Engineer: A lone tryptophan sits near the tail of this target, a DUF4224 domain-containing protein from Comamonadaceae. Its sequence is: MAVASPFLTEAEIDQLTSPVKQHAAQARRLCALLGVKDLPRRPDGLPIVGRALAEERLNQVGSKRPASNAFNWSK

The starting binder is a nanobody: QVQLVESGGGLVQAGGSLRLSCAASGSIDNILGYLWYRQAPGKQRELVAAIRFLGSTNYGDFVKGRFTISRGNAKNTVYLQMNSLSVEDTAVYYCAAKKIRFDRSLTYYWGQGTQVTVSS

Predicted structure:
Amino acid sequence: MAVASPFLTEAEIDQLTSPVKQHAAQARRLCALLGVKDLPRRPDGLPIVGRALAEERLNQVGSKRPASNAFNWSK
Amino acid sequence: QVQLVESGGGLVQAGGSLRLSCAASGSIDNILGYLWYRQAPGKQRELVAAIRFLGSTNYGDFVKGRFTISRGNAKNTVYLQMNSLSVEDTAVYYCAAKKIRFDRSLTYYWGQGTQVTVSS
């Protein structure tokens, strides 16, 4: 069993920010998605995102909004 | 923009096992999680299992370790392995996808469902 990296991989970042491919734009979208003001970057420009922070913030998405009818089906 | 197709449902004797599959297609980027729900006649729809983008899982209390949600490798396929089935597990099982928009709002996509029938 592989040990998860402490940071999101490039593939994970690409998937979360699709279809955006430029690293600066990816960083901006991640900041909005995760509710943070800024993210550090690798020399190649890839945003550096802690896995624990991402998991916490992504799990909180939608928890502060009224439940949608799509979540709570009626027949 | 996201299509979900369930398969693997059917008739099984109590104590048996089934493996449900859900194939996702379309604009499947930005999916924060896949879920399985079920609905038996006359009952409210209930969460069976969820697998989040980063791999963590949740299960409904009634699952009690009998079911396992997992993702496939290359096909954006989600599985539900159901073991030790009982007649109370009889229901239509639905695959769902939780997609995040950049304004942090959520959109859910649903499959058409697959019937699971457990006979005693």

How do they meet?

Analyst: Every structure and binding effect here is computed, and none is measured. Numbering is sequential along each chain, and residues are the binder's unless I call them the target's. Of the three binding loops, CDR1 hydrogen-bonds through Asp29 and Asn30, CDR2 lays Phe53 and Leu54 against target helices, and CDR3 reaches target Arg29, Leu33 and Val61. Each variant is built on the template, the best design so far.

Engineer: How do L32N, S56D and L106G together change predicted affinity?

Analyst: They probably lower it, so the template stays. Leu32 and Leu106 normally rest against target Val61, and Ser56 hydrogen-bonds to target Glu55. The variant has no reliable pose, but lost hydrophobic cover and repulsion between acids are plausible costs.

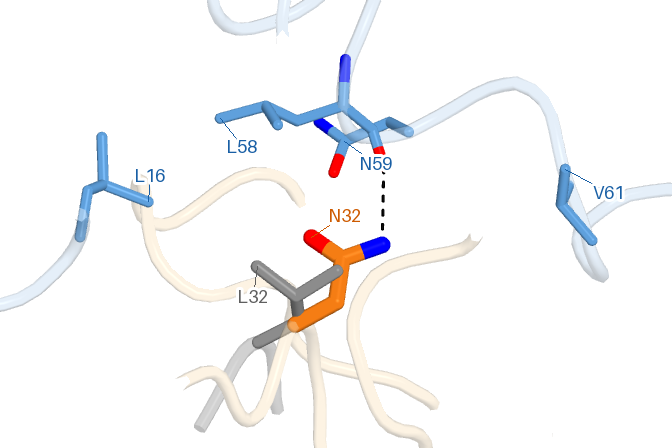
L32N near target Leu16, Leu58, Asn59 and Val61, with the old side chain gray, the new one orange and target residues blue. In every panel, a dashed line is a polar contact in that particular model; the description keeps to bonds found in a majority of the models.

Engineer: Do F53K, S56R and I100W favour binding or disfavour it?

Analyst: They strongly disfavour it in the prediction. In the template, Phe53 lies against target Glu12, Gln15 and Leu16, Ser56 bonds to target Glu55, and Ile100 meets target Leu33 and Val61. Added charge and bulk may fit poorly, though no dependable pose shows how.

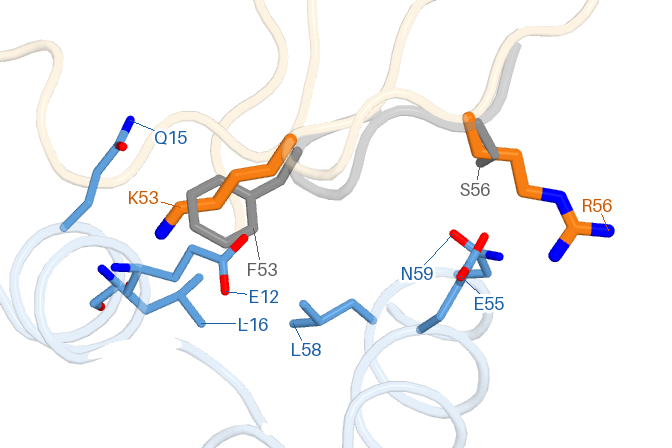
F53K and S56R laid onto the earlier design's pose, near target Glu12, Gln15, Leu16 and Glu55.

Engineer: Describe the predicted binding consequence of R104F.

Analyst: Improvement. It is large, and this becomes the template. Arg104 in CDR3 hydrogen-bonds to the backbone of target Leu33, whereas Phe104 packs against target Arg29, Ala32 and Leu33. That helical patch seems to prefer a hydrophobic partner. The pose shifts too, bringing Leu54 onto target Leu58 and loosening Ile100's contacts.

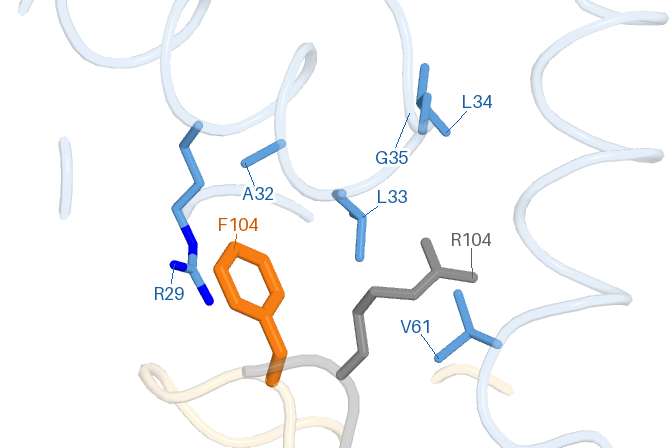
R104F beside target Arg29, Ala32 and Leu33.

Engineer: Assume F53N is introduced. Is binding predicted to drop?

Analyst: Yes, sharply. The variant cannot be placed with confidence. Small, polar asparagine probably cannot replace the ring's broad contact with target Glu12, Gln15 and Leu16. As a single substitution, it shows how much depends on this CDR2 position.

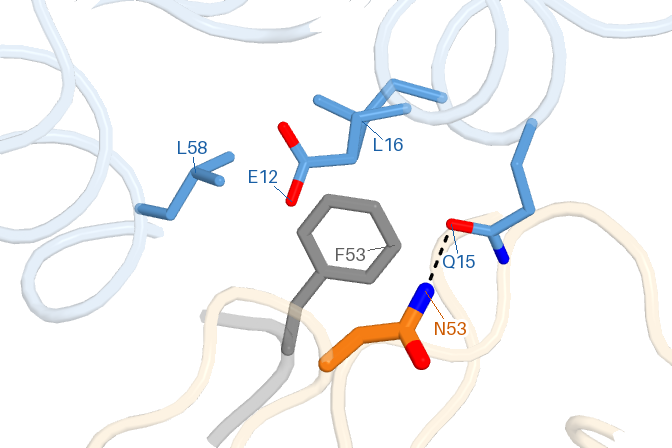
F53N beside target Glu12, Gln15, Leu16 and Leu58.

Engineer: Will the target be bound less tightly after D29E and R52I?

Analyst: Yes, much less tightly, by prediction. Glu29 loses aspartate's hydrogen bond to target Ser18, and Ile52 packs against target Glu55 and Asn59 without arginine's bond to the latter. The pose shifts, and Asn30 loses its bond to the backbone of target Leu16, so the cost may extend beyond the substituted positions.

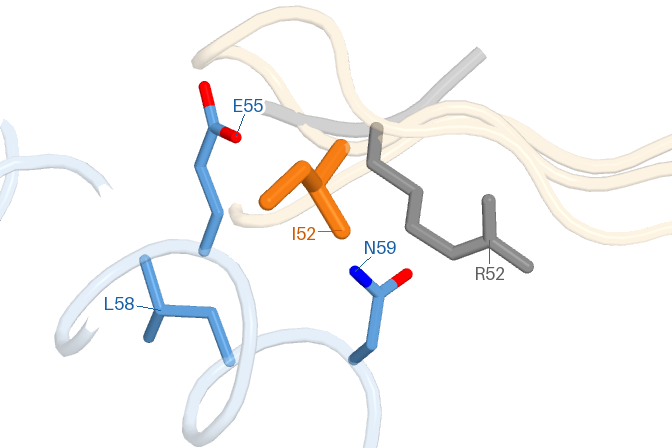
R52I beside target Glu55, Leu58 and Asn59.

Engineer: Relative to the template, is the variant with D29S and F104L tighter or looser?

Analyst: Neither; predicted affinity is about the same, and the template stays. Ser29 gives up the bond to target Ser18. Leu104 leaves target Arg29 but still covers target Ala32 and Leu33, and Ile100 regains packing on the latter. Hydrophobic cover may matter more here than an aromatic ring.

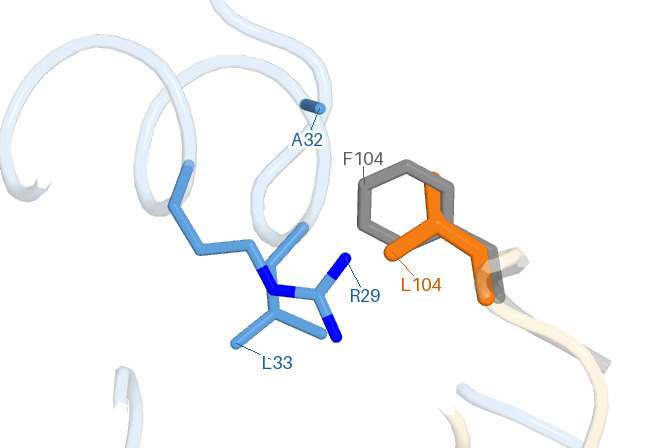
F104L beside target Arg29, Ala32 and Leu33.

Engineer: How do I28T and I100L change predicted affinity?

Analyst: They probably raise it, and both carry forward. Leu100 settles against target Leu33, which Ile100 only grazes, perhaps because leucine branches farther from the backbone. Thr28 brushes target Gln15, where Ile28 has no lasting contact, and Asp29 gains a bond to that glutamine, while Lys98 loses one to target Val61. Either substitution could be responsible.

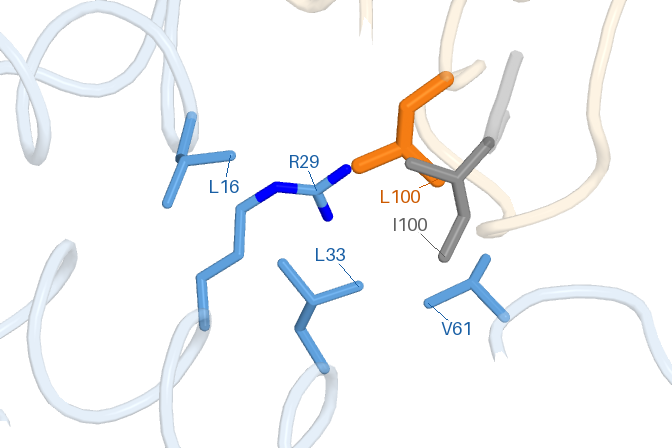
I100L near target Leu16, Arg29, Leu33 and Val61.

Engineer: Do T28K, L54N and N58Y favour binding or disfavour it?

Analyst: They are predicted to disfavour it heavily. No trustworthy pose emerges. Thr28 and Asn58 contribute little contact in the template, but Leu54 nestles among target Leu8, Ala54, Glu55 and Leu58. Putting a polar amide in that largely hydrophobic patch is a likely cost, though it isn't isolated.

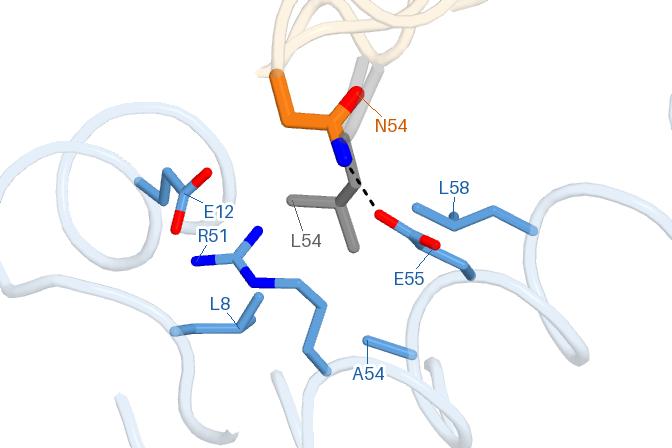
L54N among target Leu8, Ala54, Glu55 and Leu58.

Engineer: What is the predicted consequence of N58K, F102W and L106T?

Analyst: Improvement. All three join the template. Lys58 lies against target Phe71, where Asn58 has no stable contact. Trp102 keeps phenylalanine's packing and backbone bond with target Arg29, and its larger ring also reaches target Val20. Thr106 only skims target Val61, which Leu106 covers. The pose shifts and Lys98 regains its bond to that valine. The added packing plausibly helps, but the gain belongs to the set.

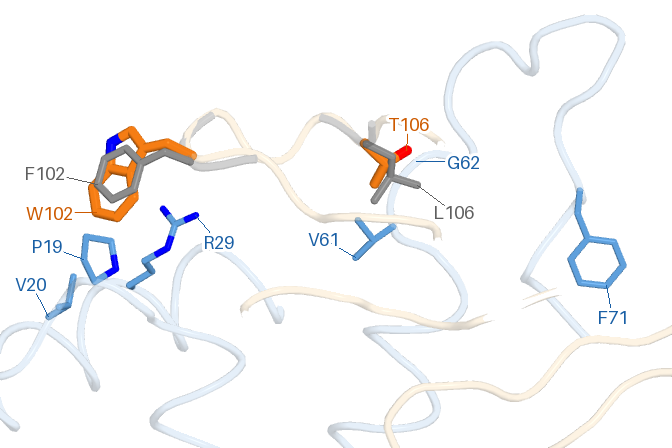
F102W and L106T near target Val20, Arg29, Val61 and Gly62.

Engineer: Assume L35G, K98L and W102E are introduced. Is binding predicted to drop?

Analyst: Yes, steeply. Gly35 has no side chain to replace leucine against target Phe71 and Trp73, the lone tryptophan. Leu98 loses lysine's contact with that tryptophan and its bond to target Val61. Glu102 keeps only the backbone bond to target Arg29. Stripping packing from both patches probably explains the drop.

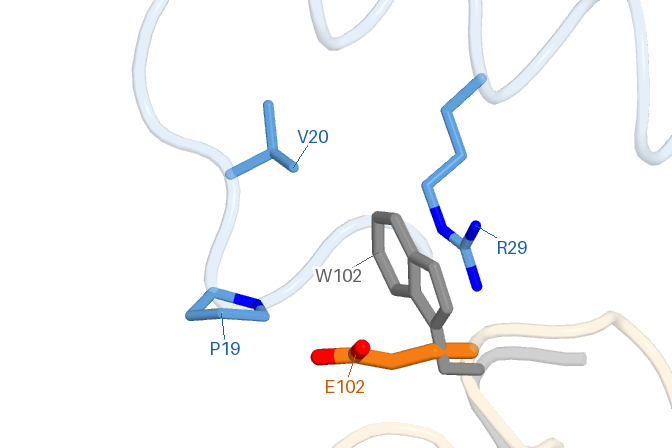
W102E beside target Pro19, Val20 and Arg29.

Engineer: Will the target be held less tightly after R52S, L54V and F104L?

Analyst: Yes, far less tightly in the model. Ser52 falls short of target Asn59 and Trp73, Val54 retains only target Glu55, and Leu104 leaves target Arg29. Since F104L is tolerated alongside D29S, the shortened CDR2 side chains are the likelier causes.

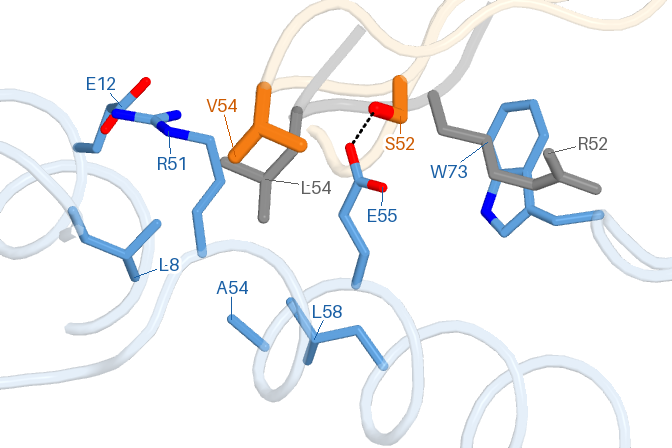
L54V and R52S near target Leu8, Glu55, Leu58 and Trp73.

Engineer: Against the template, is the variant with R52Q, K58Y and K98I tighter or looser?

Analyst: Much looser, the prediction says. Gln52 still bonds to target Asn59 and touches target Trp73. Tyr58 keeps target Phe71 and adds target Asn59 and Lys75. Ile98 stays on the tryptophan but cannot bond to the backbone of target Val61. With so much retained or gained, the contacts don't explain a fall this large.

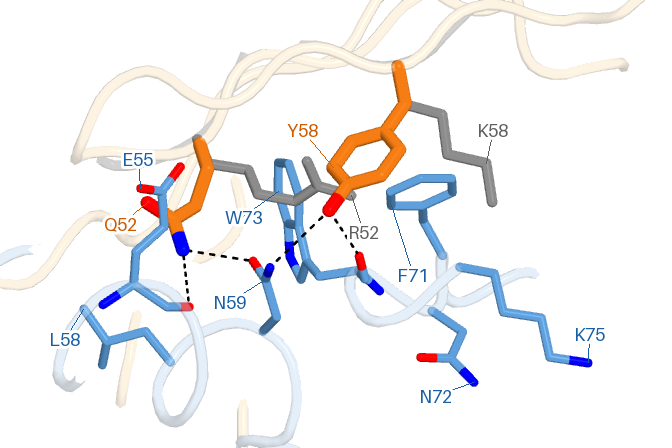
R52Q and K58Y near target Glu55, Asn59, Phe71, Trp73 and Lys75.

Engineer: How does L54Y change predicted affinity?

Analyst: It probably lowers it greatly. Tyrosine keeps target Glu55 and Leu58 but loses target Leu8 and Ala54, and Asn30, Leu32 and Arg52 also lose contacts. The ring seems too bulky for a spot that leucine fills well.

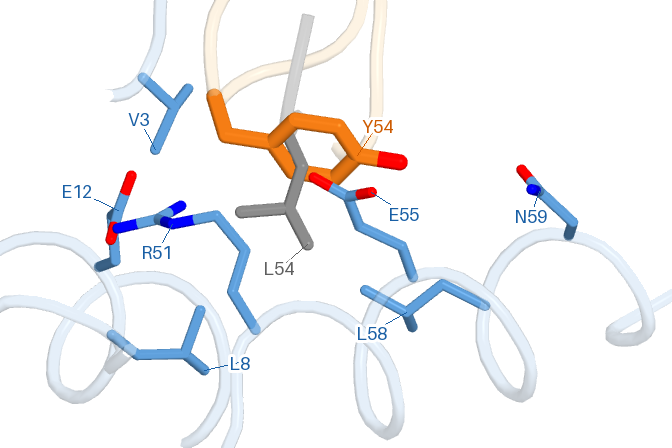
L54Y near target Leu8, Glu55 and Leu58.

Engineer: Do D29Y, S56G and K98S favour binding or disfavour it?

Analyst: They disfavour predicted binding by a wide margin. Tyr29 leans on target Gln15 and Ser18 without aspartate's hydrogen bond, Gly56 loses the bond to target Glu55, and Ser98 loses the one to target Val61 while hardly reaching target Trp73. These losses may add up.

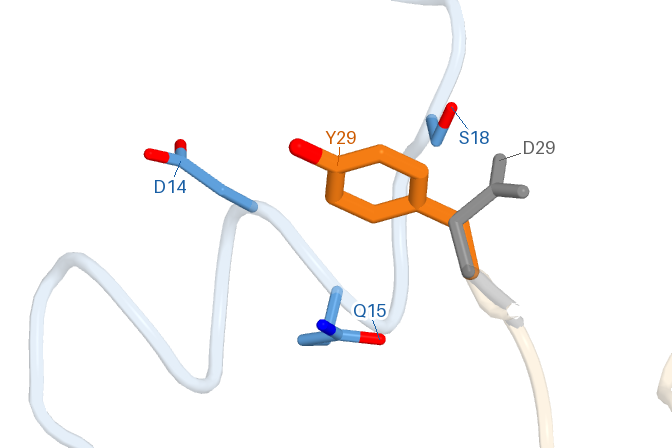
D29Y beside target Asp14, Gln15 and Ser18.

Engineer: Give a verdict on the predicted effect of N30L with Y108R.

Analyst: Decline. It is a large one. Asn30 hydrogen-bonds to the backbone of target Gln15 and Leu16, while Leu30 merely rests against the latter. Arg108 trades tyrosine's bond to the backbone of target Phe71 for one to target Lys75, and the pose shifts. Leucine probably leaves backbone groups without a polar partner, though either substitution may contribute.

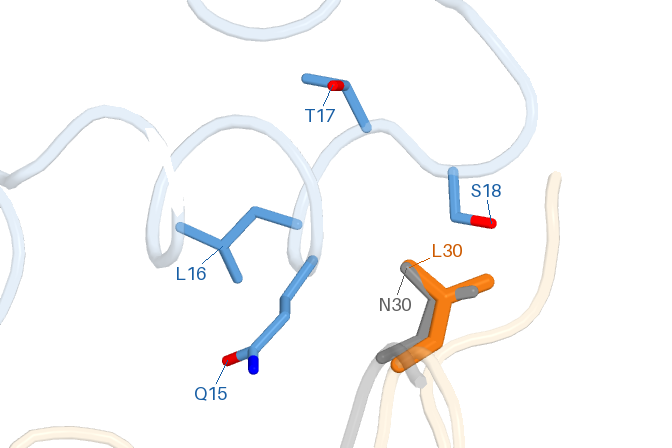
N30L beside target Gln15, Leu16, Thr17 and Ser18.

Engineer: Suppose D29F, F53H and K58N are introduced. Is binding predicted to drop?

Analyst: Yes, a long way. Phe29 cannot keep the bond to target Ser18, Asn58 lets go of target Phe71, and the pose moves. His53 retains phenylalanine's partners and even bonds to the backbone of target Glu12. Its more polar ring may suit target Leu16 less well, but the effects can't be separated.

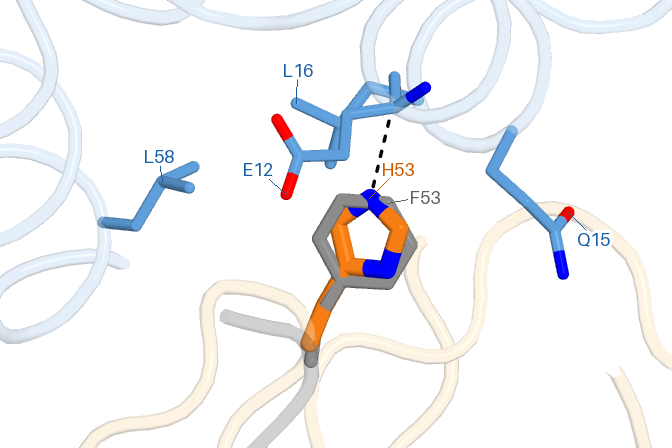
F53H beside target Glu12, Gln15, Leu16 and Leu58.

Engineer: Will the target be bound less tightly after R52M?

Analyst: No, it is expected to be bound about equally, so the template keeps Arg52. Methionine loses the hydrogen bond to target Asn59 yet still packs there and on target Trp73, while Asp29 and Ser56 gain contacts. A long, flexible side chain seems able to serve here without a charge.

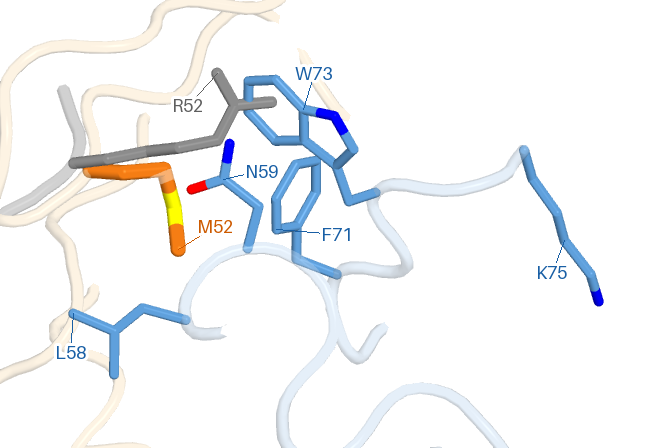
R52M near target Asn59, Phe71 and Trp73.

Engineer: Relative to the template, is the variant with D29Y, S56G and Y108D tighter or looser?

Analyst: Far looser, as modelled. Hydrogen bonds to target Ser18, Glu55 and Phe71 disappear from the respective positions. Asn30 also exchanges its side-chain bonds to target Gln15 and Leu16 for one to target Ser18. Tyr29's packing on target Gln15 apparently cannot compensate.

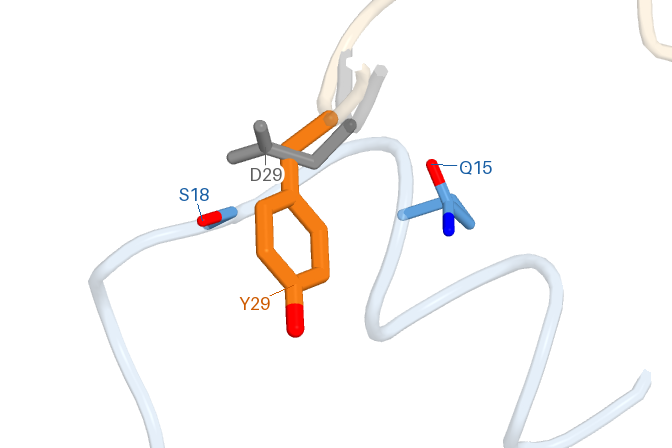
D29Y beside target Gln15 and Ser18.

Engineer: How do R52K, K98I and W102F change predicted affinity?

Analyst: They probably lower it. Lys52 keeps contact with target Asn59 and Trp73, but Ile98 loses the bond to target Val61 and Phe102 no longer reaches target Val20. Arg101's backbone bond to target Arg29 also goes, so the cost plausibly lies in CDR3.

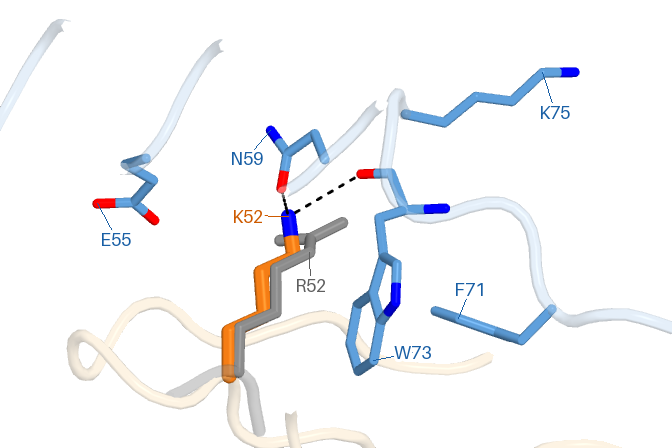
R52K near target Glu55, Asn59 and Trp73.

Engineer: Which design ranks highest overall?

Analyst: The template carrying I28T, N58K, I100L, F102W, R104F and L106T. It has a confidently modelled interface and is predicted to bind far better than the start: QVQLVESGGGLVQAGGSLRLSCAASGSTDNILGYLWYRQAPGKQRELVAAIRFLGSTKYGDFVKGRFTISRGNAKNTVYLQMNSLSVEDTAVYYCAAKKLRWDFSTTYYWGQGTQVTVSS

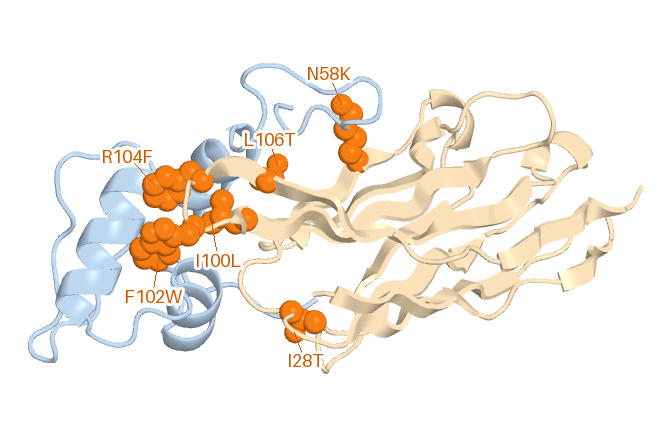
The whole final complex, with the target pale blue, the binder pale orange and side chains that differ from the start as orange spheres.

Engineer: What does this target want from a binder?

Analyst: The predictions favour well-fitted hydrophobic side chains on its helices. Single substitutions give the clearest evidence: Phe53 against target Leu16, Leu54 between target Leu8 and Leu58, and Phe104 over target Ala32 and Leu33, where leucine may also serve.

Combined substitutions suggest keeping Leu100 on target Leu33, the large ring of Trp102 across target Val20 and Arg29, and Leu35, Lys58 and Lys98 around target Phe71 and Trp73. Position 52 accepts a long side chain, arginine or methionine. Around this packing, the predictions favour hydrogen bonds from Asn30, Lys98 and Tyr108 to the target's backbone, and from Ser56 to target Glu55.

They argue against polar replacements at 53, smaller, polar or bulkier ones at 54, and shedding several hydrogen bonds together. Extra contacts alone do not ensure better predicted binding.